# Computed substitution effects in a 65-residue minibinder against a Treponema Cro/C1-type HTH domain

The target is a Cro/C1-type HTH DNA-binding domain-containing protein from Treponema.

Target sequence: MNLSAYIKQQGISVYSLSKKSAVPYTTLCSICNGTADVMECRVNTLVKIADSLGVNLLDLINSSLALPQKYNFINDEIRIEFTDLPKALKNTIKELEEYDRNNDTMFYECADMLYMMADRFLKDGAIDSETRDKLIMKYPIA

Starting binder, the first baseline: GPIKIEYDPDSPDYPYIIEFNKEDEDIRRVVFRIVYLIFEYYREKGYDAVHRTEGDRIYIATEPR

Modelled complex:
Amino acid sequence: MNLSAYIKQQGISVYSLSKKSAVPYTTLCSICNGTADVMECRVNTLVKIADSLGVNLLDLINSSLALPQKYNFINDEIRIEFTDLPKALKNTIKELEEYDRNNDTMFYECADMLYMMADRFLKDGAIDSETRDKLIMKYPIA
Amino acid sequence: GPIKIEYDPDSPDYPYIIEFNKEDEDIRRVVFRIVYLIFEYYREKGYDAVHRTEGDRIYIATEPR
């Protein structure tokens, strides 16, 4: 999530933030567009933005880095509608995401179990075959 | 043994605890098969089993479907 998405989520404009934070409008636009490197911004500029949004500075920096999410195991190009999944699948996916963040090879054993669960939910009619196939592609075994 | 399973049905948070050596890949494979079997067992009874990993332990709780 970049700064622009964060501002939209909170329901304020870039112009309004510029006035409230005393940060120039063009500076905010450059950060929102990803053309300005957050690591090259002065710390006090980032503090002004964070204070005006009422958010933690580290959260602002992380969302403003505009770096692609790097995954160790997960194929992020595969998109699955998470909210429609059975609860046990959602829970297992959250564990897989934690293994992925930690570069923990237990990801592979957990993914194998995810495949078994997905096959069971397919058999029960709780997910369709397209969803099962996407789960297998998104959370691969080695 | 290399896998220790504890069951406490009176536990408020997690009736199953599986202790194992997470550095042993063969043991990890067996452990996740056990987790799946617990999931299958409870699903047949109308519950979902969910798990949480913490170090060399997997905690398993059951929830109504």

Every structure and every effect described here is computed, and none has been confirmed by experiment.

## 1. Threonine 53 to tyrosine

Threonine 53 to tyrosine in the binder is predicted to weaken binding to the target. The baseline stays as it is. Thr53 lies on a binder strand, where its backbone hydrogen-bonds to target Glu95 and its side chain bonds to Glu95 and Tyr99. The mutant has no reliably predicted pose, so its new contacts cannot be read. The much larger tyrosine possibly does not fit where threonine does.

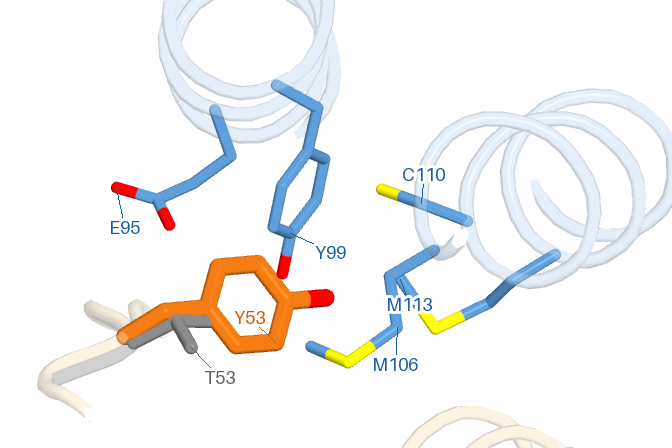
Close-up of threonine 53 to tyrosine laid onto the earlier pose, with the old side chain gray, the new one orange and target residues including Glu95, Tyr99 and Met106 blue. Dashes in these pictures mark polar contacts in a single prediction; a bond that most other predictions lack is treated as absent in the text.

## 2. Alanine 49 to methionine

In the alanine 49 to methionine mutant, the predicted interaction with the target is strengthened by a large margin, and Met49 joins the baseline. Position 49 is on a strand at the edge of the interface, and both side chains make only marginal contact with target Ala88. The visible change is at binder His51, which gains a hydrogen bond to Thr92 and contact with Met113. Why a substitution at position 49 should bring this about is not clear from the contacts.

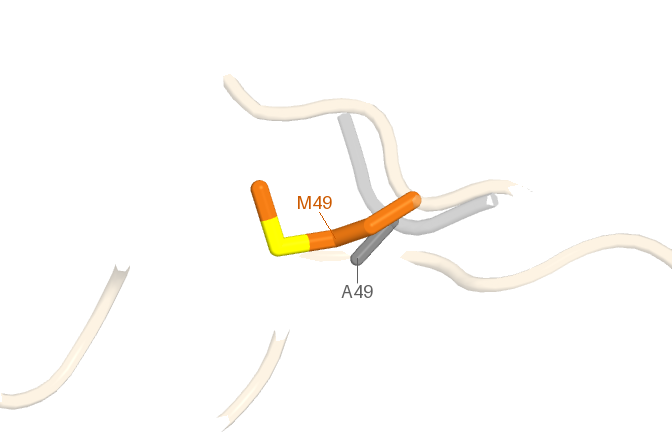
Close-up of alanine 49 to methionine, with no target residue close enough to be drawn.

## 3. Arginine 65 to lysine

According to the structural model, arginine 65 to lysine decreases binding to the target, and the baseline is kept. This is the binder's last residue, in a loop, and neither side chain has a lasting contact with the target. The substitution also preserves the positive charge, so the contacts offer no explanation for the predicted loss.

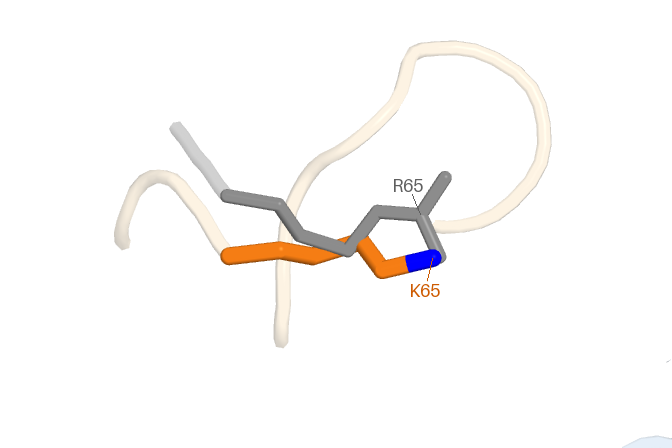
Close-up of arginine 65 to lysine, with no target residue close enough to be drawn.

## 4. Arginine 28 to asparagine with threonine 53 to isoleucine

Introduced together into this binder, arginine 28 to asparagine and threonine 53 to isoleucine are a severe predicted setback for binding, and neither is carried forward. On helix 1, Arg28 forms a salt bridge with target Glu109, hydrogen-bonds to Thr105 and lies against Met106. Thr53 bonds to Glu95 and Tyr99. The mutant's pose is too uncertain to interpret. Asparagine has no charge to offer Glu109 and isoleucine cannot hydrogen-bond through its side chain, but the two effects cannot be separated.

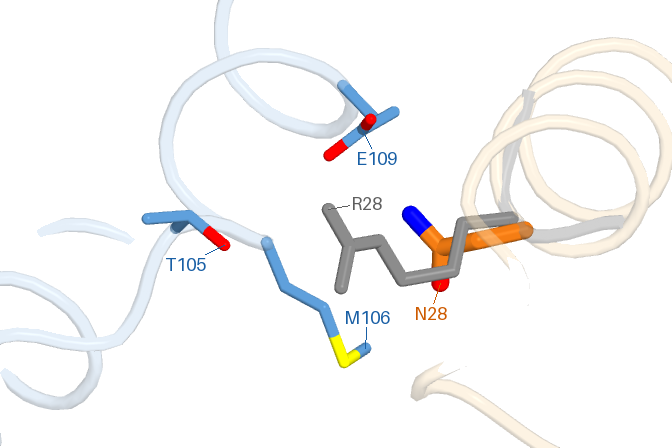
Close-up of arginine 28 to asparagine laid onto the earlier pose, near target Thr105, Met106 and Glu109.

## 5. Phenylalanine 20 to alanine

Predicted binding of this binder to the target, given phenylalanine 20 to alanine, drops sharply. The baseline is unchanged. Phe20 sits in a loop and rests against target Met106; in the mutant, no dependable pose remains. Alanine removes the whole aromatic ring, so the likely cost is lost nonpolar contact with that methionine.

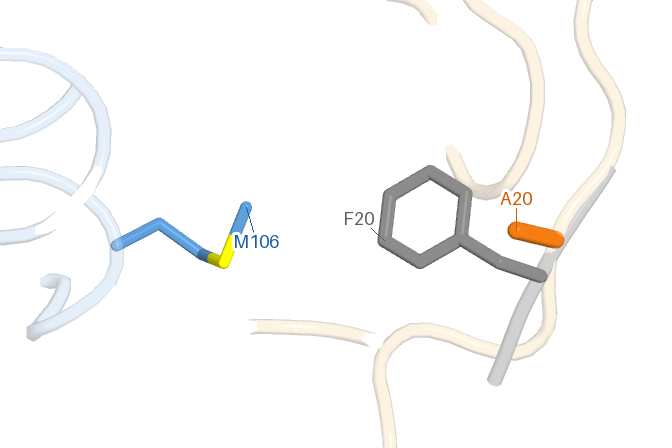
Close-up of phenylalanine 20 to alanine beside target Met106.

## 6. Glutamate 44 to aspartate with histidine 51 to asparagine

Glutamate 44 to aspartate and histidine 51 to asparagine in the binder are together predicted to weaken binding to the target, so the baseline stands. On helix 1, Asp44 keeps the salt bridge to target Arg120. On the strand, Asn51 keeps the backbone hydrogen bond to Asn91 and adds another to that residue, but gives up the bond to Thr92 and the contacts with Glu95 and Met113. Binder Glu40 also loses its salt bridge to Arg120. The smaller asparagine probably covers less of the target, though the pair was not split.

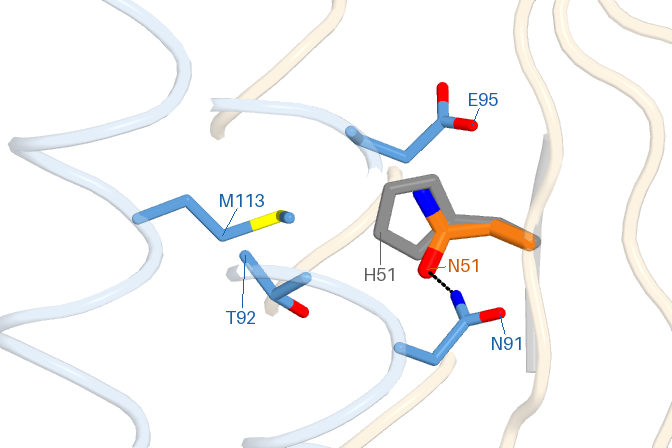
Close-up of histidine 51 to asparagine, near target Asn91, Thr92, Glu95 and Met113.

## 7. Glutamate 25 to lysine

In the glutamate 25 to lysine mutant, the predicted interaction with the target is greatly weakened, and the baseline is retained. Residue 25 is on helix 1, at the fringe of target Glu109, and touches it only lightly before and after. His51 even gains a hydrogen bond to Asn91. A positive charge near Glu109 might be expected to help, so the contacts leave this result unexplained.

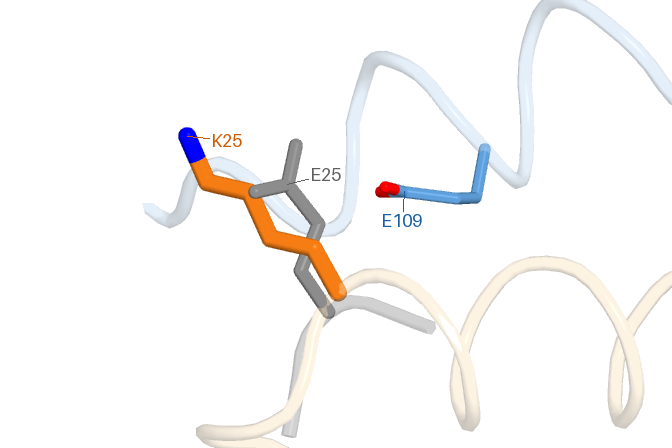
Close-up of glutamate 25 to lysine near target Glu109.

## 8. Arginine 28 to lysine with arginine 29 to tyrosine

According to the structural model, arginine 28 to lysine combined with arginine 29 to tyrosine strongly decreases binding to the target. The baseline remains. Arg28 bridges to Glu109 and hydrogen-bonds to Thr105, while its helix neighbour Arg29 only grazes Glu109. The mutant yields no trustworthy pose. Lysine keeps the positive charge at 28, so loss of charge there cannot be the reason; which substitution does the damage is unknown.

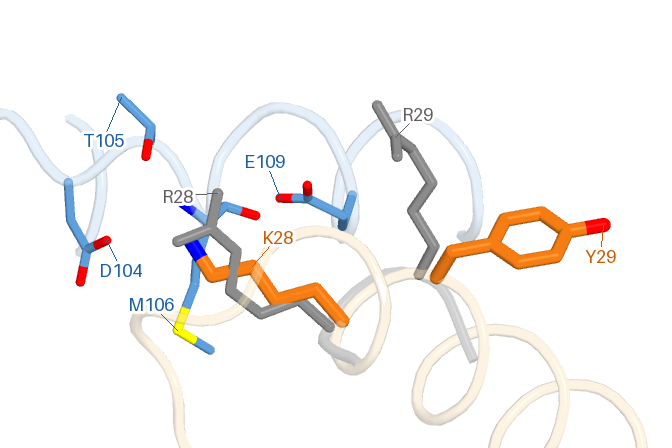
Close-up of arginine 28 to lysine and arginine 29 to tyrosine laid onto the earlier pose, near target Asp104, Thr105, Met106 and Glu109.

## 9. Histidine 51 to phenylalanine

Introduced into this binder, histidine 51 to phenylalanine is predicted to be a neutral change for binding, and the baseline is not replaced. Phe51 keeps the strand's backbone hydrogen bond to target Asn91 and lies against Thr92, Glu95 and Met113, but loses the side-chain bond to Thr92. Elsewhere, Lys22 loses contact with Met106 and Thr53 a bond to Glu95. Aromatic contact may roughly offset the lost polar ones.

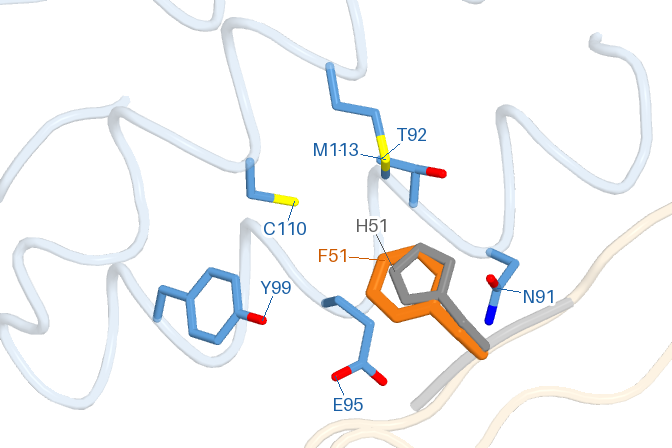
Close-up of histidine 51 to phenylalanine, near target Asn91, Thr92, Glu95 and Met113.

## 10. Arginine 28 to phenylalanine with glutamate 40 to leucine

Predicted binding of this binder to the target, given arginine 28 to phenylalanine and glutamate 40 to leucine, falls steeply, and the baseline holds. Both residues are on helix 1, where Arg28 pairs with target Glu109 and Glu40 with Arg120. The mutant's pose cannot be trusted. Each substitution swaps a charged partner for a nonpolar side chain, which plausibly sacrifices both salt bridges, but their shares are unresolved.

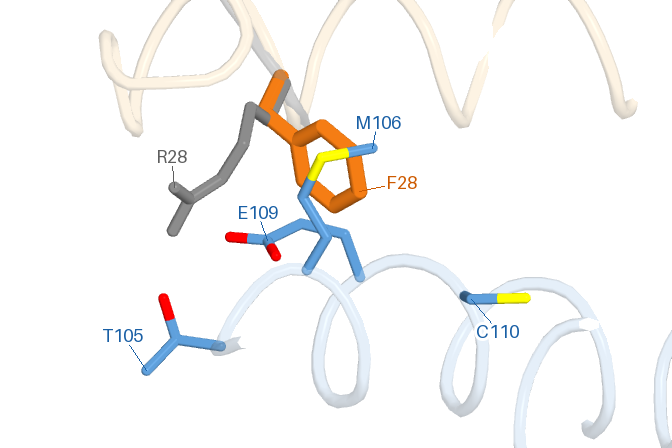
Close-up of arginine 28 to phenylalanine laid onto the earlier pose, near target Thr105, Met106, Glu109 and Cys110.

## 11. Arginine 43 to tyrosine

Arginine 43 to tyrosine in the binder is predicted to strengthen binding to the target, and Tyr43 enters the baseline beside Met49. On helix 1, Arg43 forms a salt bridge with target Asp124 but also sits near the like-charged Arg120. Tyr43 lies against Arg120, Phe121 and Asp124 and hydrogen-bonds to Asp124. The gain may come from removing the repulsion while keeping a polar link to the acid.

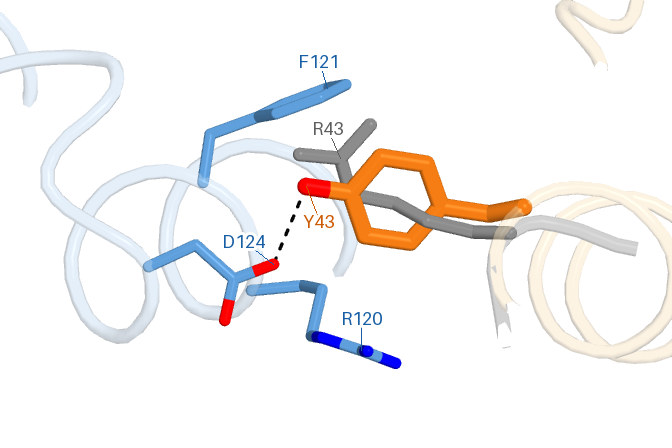
Close-up of arginine 43 to tyrosine, near target Arg120, Phe121 and Asp124.

## 12. Arginine 52 to tyrosine

In the arginine 52 to tyrosine mutant, the predicted interaction with the target is preserved, without a gain that would change the baseline. Residue 52 is on the strand, and either side chain makes only slight contact with target Glu95. His51 loses its contact with Thr92. With so little interface at position 52, a near-neutral result is unsurprising.

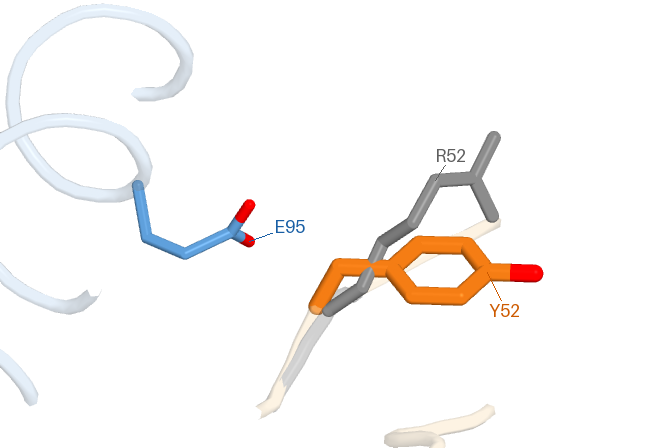
Close-up of arginine 52 to tyrosine near target Glu95.

## 13. Arginine 28 to proline with aspartate 48 to glutamate

According to the structural model, arginine 28 to proline with aspartate 48 to glutamate decreases binding to the target, leaving the baseline in place. Pro28 still touches Met106 but loses the salt bridge to Glu109 and the hydrogen bond to Thr105. On the strand, Glu48 gains contact with Lys87 and Ala88, including hydrogen bonds to their backbones. Those gains evidently do not compensate; proline, which is poorly suited to most helix positions, may be the costlier change.

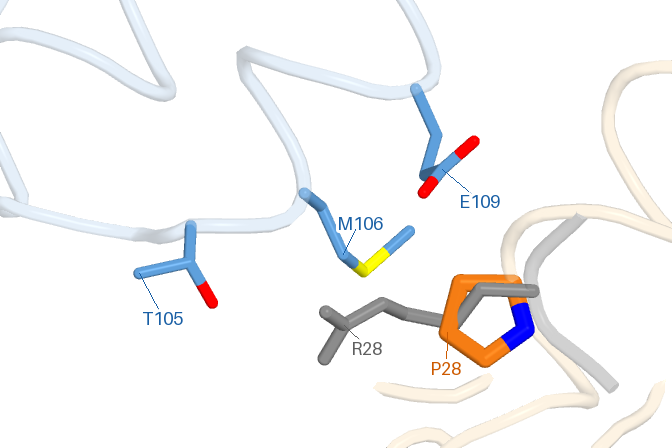
Close-up of arginine 28 to proline, near target Thr105, Met106 and Glu109.

## 14. Glutamate 44 to lysine with histidine 51 to tryptophan

Introduced together into this binder, glutamate 44 to lysine and histidine 51 to tryptophan are a predicted improvement for binding, and both join the baseline. Lys44 gives up a salt bridge and now faces the like-charged target Arg120. Trp51 keeps the hydrogen bonds to Asn91 and Thr92 and widens its contact to Asn91, Thr92, Glu95, Cys110 and Met113. The larger aromatic surface is the likelier source of the gain, although the pair was not tested apart.

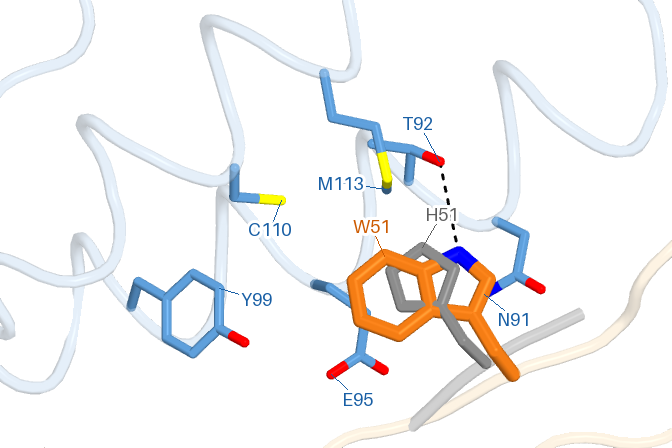
Close-up of histidine 51 to tryptophan, near target Asn91, Thr92, Glu95, Cys110 and Met113.

## 15. Valine 35 to tyrosine

Predicted binding of this binder to the target, given valine 35 to tyrosine, drops heavily, and the baseline is untouched. On helix 1, Val35 lies against target Met113; Tyr35 reaches Met117 as well. Yet Tyr43 loses contact with Asp124 and Trp51 its hydrogen bond to Thr92. The extra bulk may disturb these neighbours.

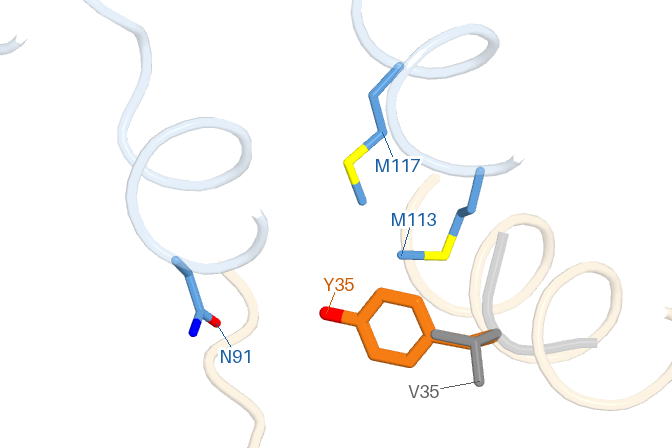
Close-up of valine 35 to tyrosine, near target Asn91, Met113 and Met117.

## 16. Lysine 22 to leucine with phenylalanine 39 to tyrosine

Lysine 22 to leucine and phenylalanine 39 to tyrosine in the binder are together predicted to weaken binding to the target markedly, so the baseline persists. Leu22, in a loop, still meets Met106, and Tyr39, on helix 1, still meets Ala88, Met117 and Phe121. Arg28 and Trp51 lose hydrogen bonds to Thr105 and Thr92. Tyrosine's added polar group may be unwelcome among nonpolar residues, but leucine's share is unknown.

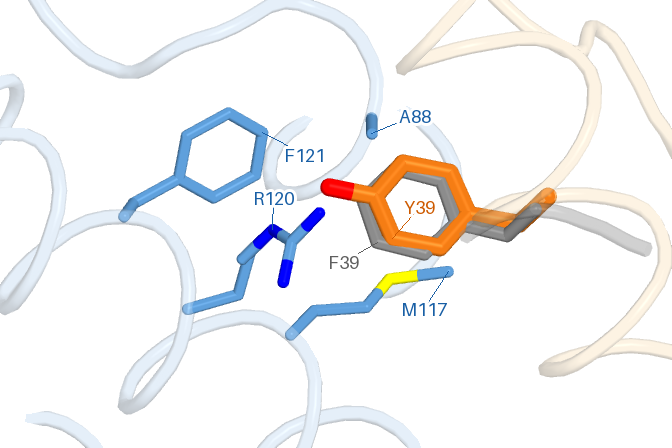
Close-up of phenylalanine 39 to tyrosine, near target Ala88, Met117, Arg120 and Phe121.

## 17. Proline 12 to glutamate

In the proline 12 to glutamate mutant, the predicted interaction with the target is essentially preserved, and the baseline does not change. Residue 12 is in a loop with no lasting target contact in either form. Thr53 loses a hydrogen bond to Glu95, with little apparent consequence. Distance from the interface probably explains the tolerance.

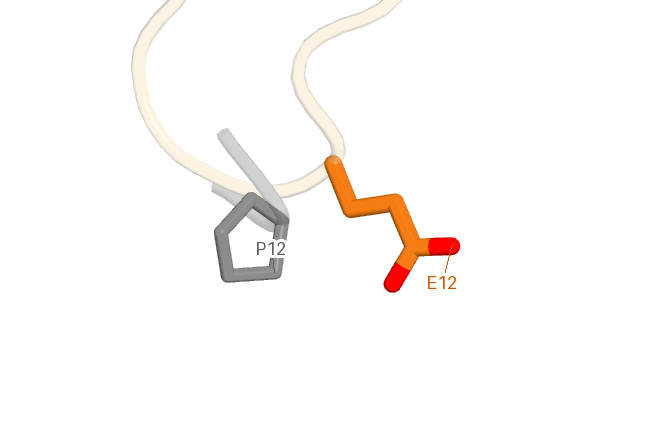
Close-up of proline 12 to glutamate, with no target residue close enough to be drawn.

## 18. Threonine 53 to glutamate

According to the structural model, threonine 53 to glutamate sharply decreases binding to the target, and the baseline stays. Glu53 touches Tyr99 and Met106, but the hydrogen bonds to Glu95 and Tyr99 are gone, and the new side chain lies near the like-charged Asp104. A negative charge beside acidic target residues is probably repelled.

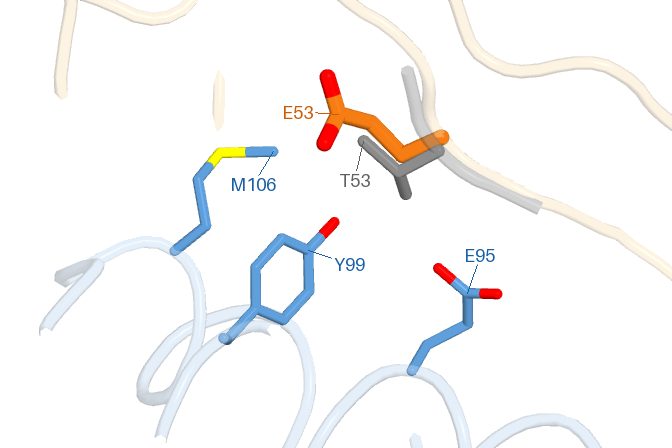
Close-up of threonine 53 to glutamate, near target Glu95, Tyr99 and Met106.

## 19. Tryptophan 51 to arginine

Introduced into this binder, tryptophan 51 to arginine is a large predicted setback for binding, and it is not adopted. Arg51 keeps the hydrogen bonds to Asn91 and Thr92 and the contact with Glu95, but loses contact with Cys110 and Met113. Since the polar links survive, the missing aromatic surface is the likely cost.

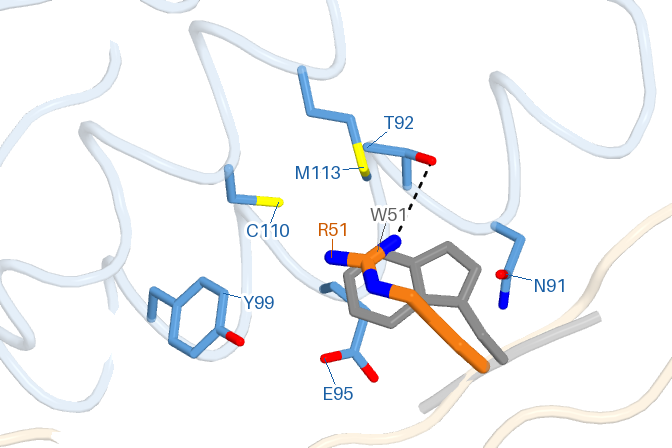
Close-up of tryptophan 51 to arginine, near target Asn91, Thr92, Glu95, Cys110 and Met113.

## Final design

The best design overall is the baseline from mutant 14, which carries Met49, Tyr43, Lys44 and Trp51. It is predicted to bind far better than the starting binder.

Final binder: GPIKIEYDPDSPDYPYIIEFNKEDEDIRRVVFRIVYLIFEYYYKKGYDMVWRTEGDRIYIATEPR

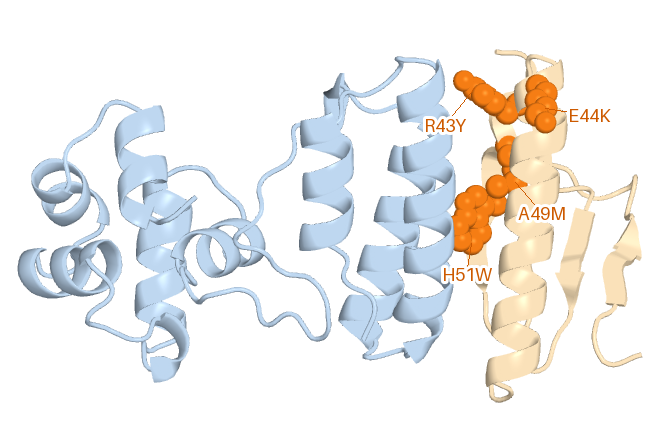
The whole final complex, with the target pale blue, the binder pale orange and the side chains that differ from the start shown as orange spheres.

## What this target wants from a binder

The predictions favor a nonpolar helix face against the target's methionine-rich surface. Phe32, Val35, Tyr36 and Phe39 cover Met106, Met113, Met116, Met117 and Phe121, and Phe20 adds to Met106 from its loop. Trimming Phe20 or enlarging Val35 is costly; the hydroxyl at 39 is suspect, but was tested only alongside a change at 22.

Around this core, position 28 favors arginine, facing Glu109 and Thr105. Asparagine, lysine, phenylalanine and proline all accompany losses, though always with a second substitution. Position 43 favors tyrosine, which meets Arg120, Phe121 and Asp124 without adding positive charge. Position 53 favors small, polar, uncharged threonine beside Glu95 and Tyr99; tyrosine and glutamate each do worse there alone.

Position 51 favors a broad aromatic side chain over Thr92 and Met113. Phenylalanine matches histidine, tryptophan comes with a gain shared with Lys44, and arginine in its place is poor. Methionine at 49 helps greatly for reasons the contacts do not show. Positions 12 and 52 tolerate the one change tried at each, whereas 25 and 65 do not, a reminder that sparse contact does not guarantee freedom to substitute.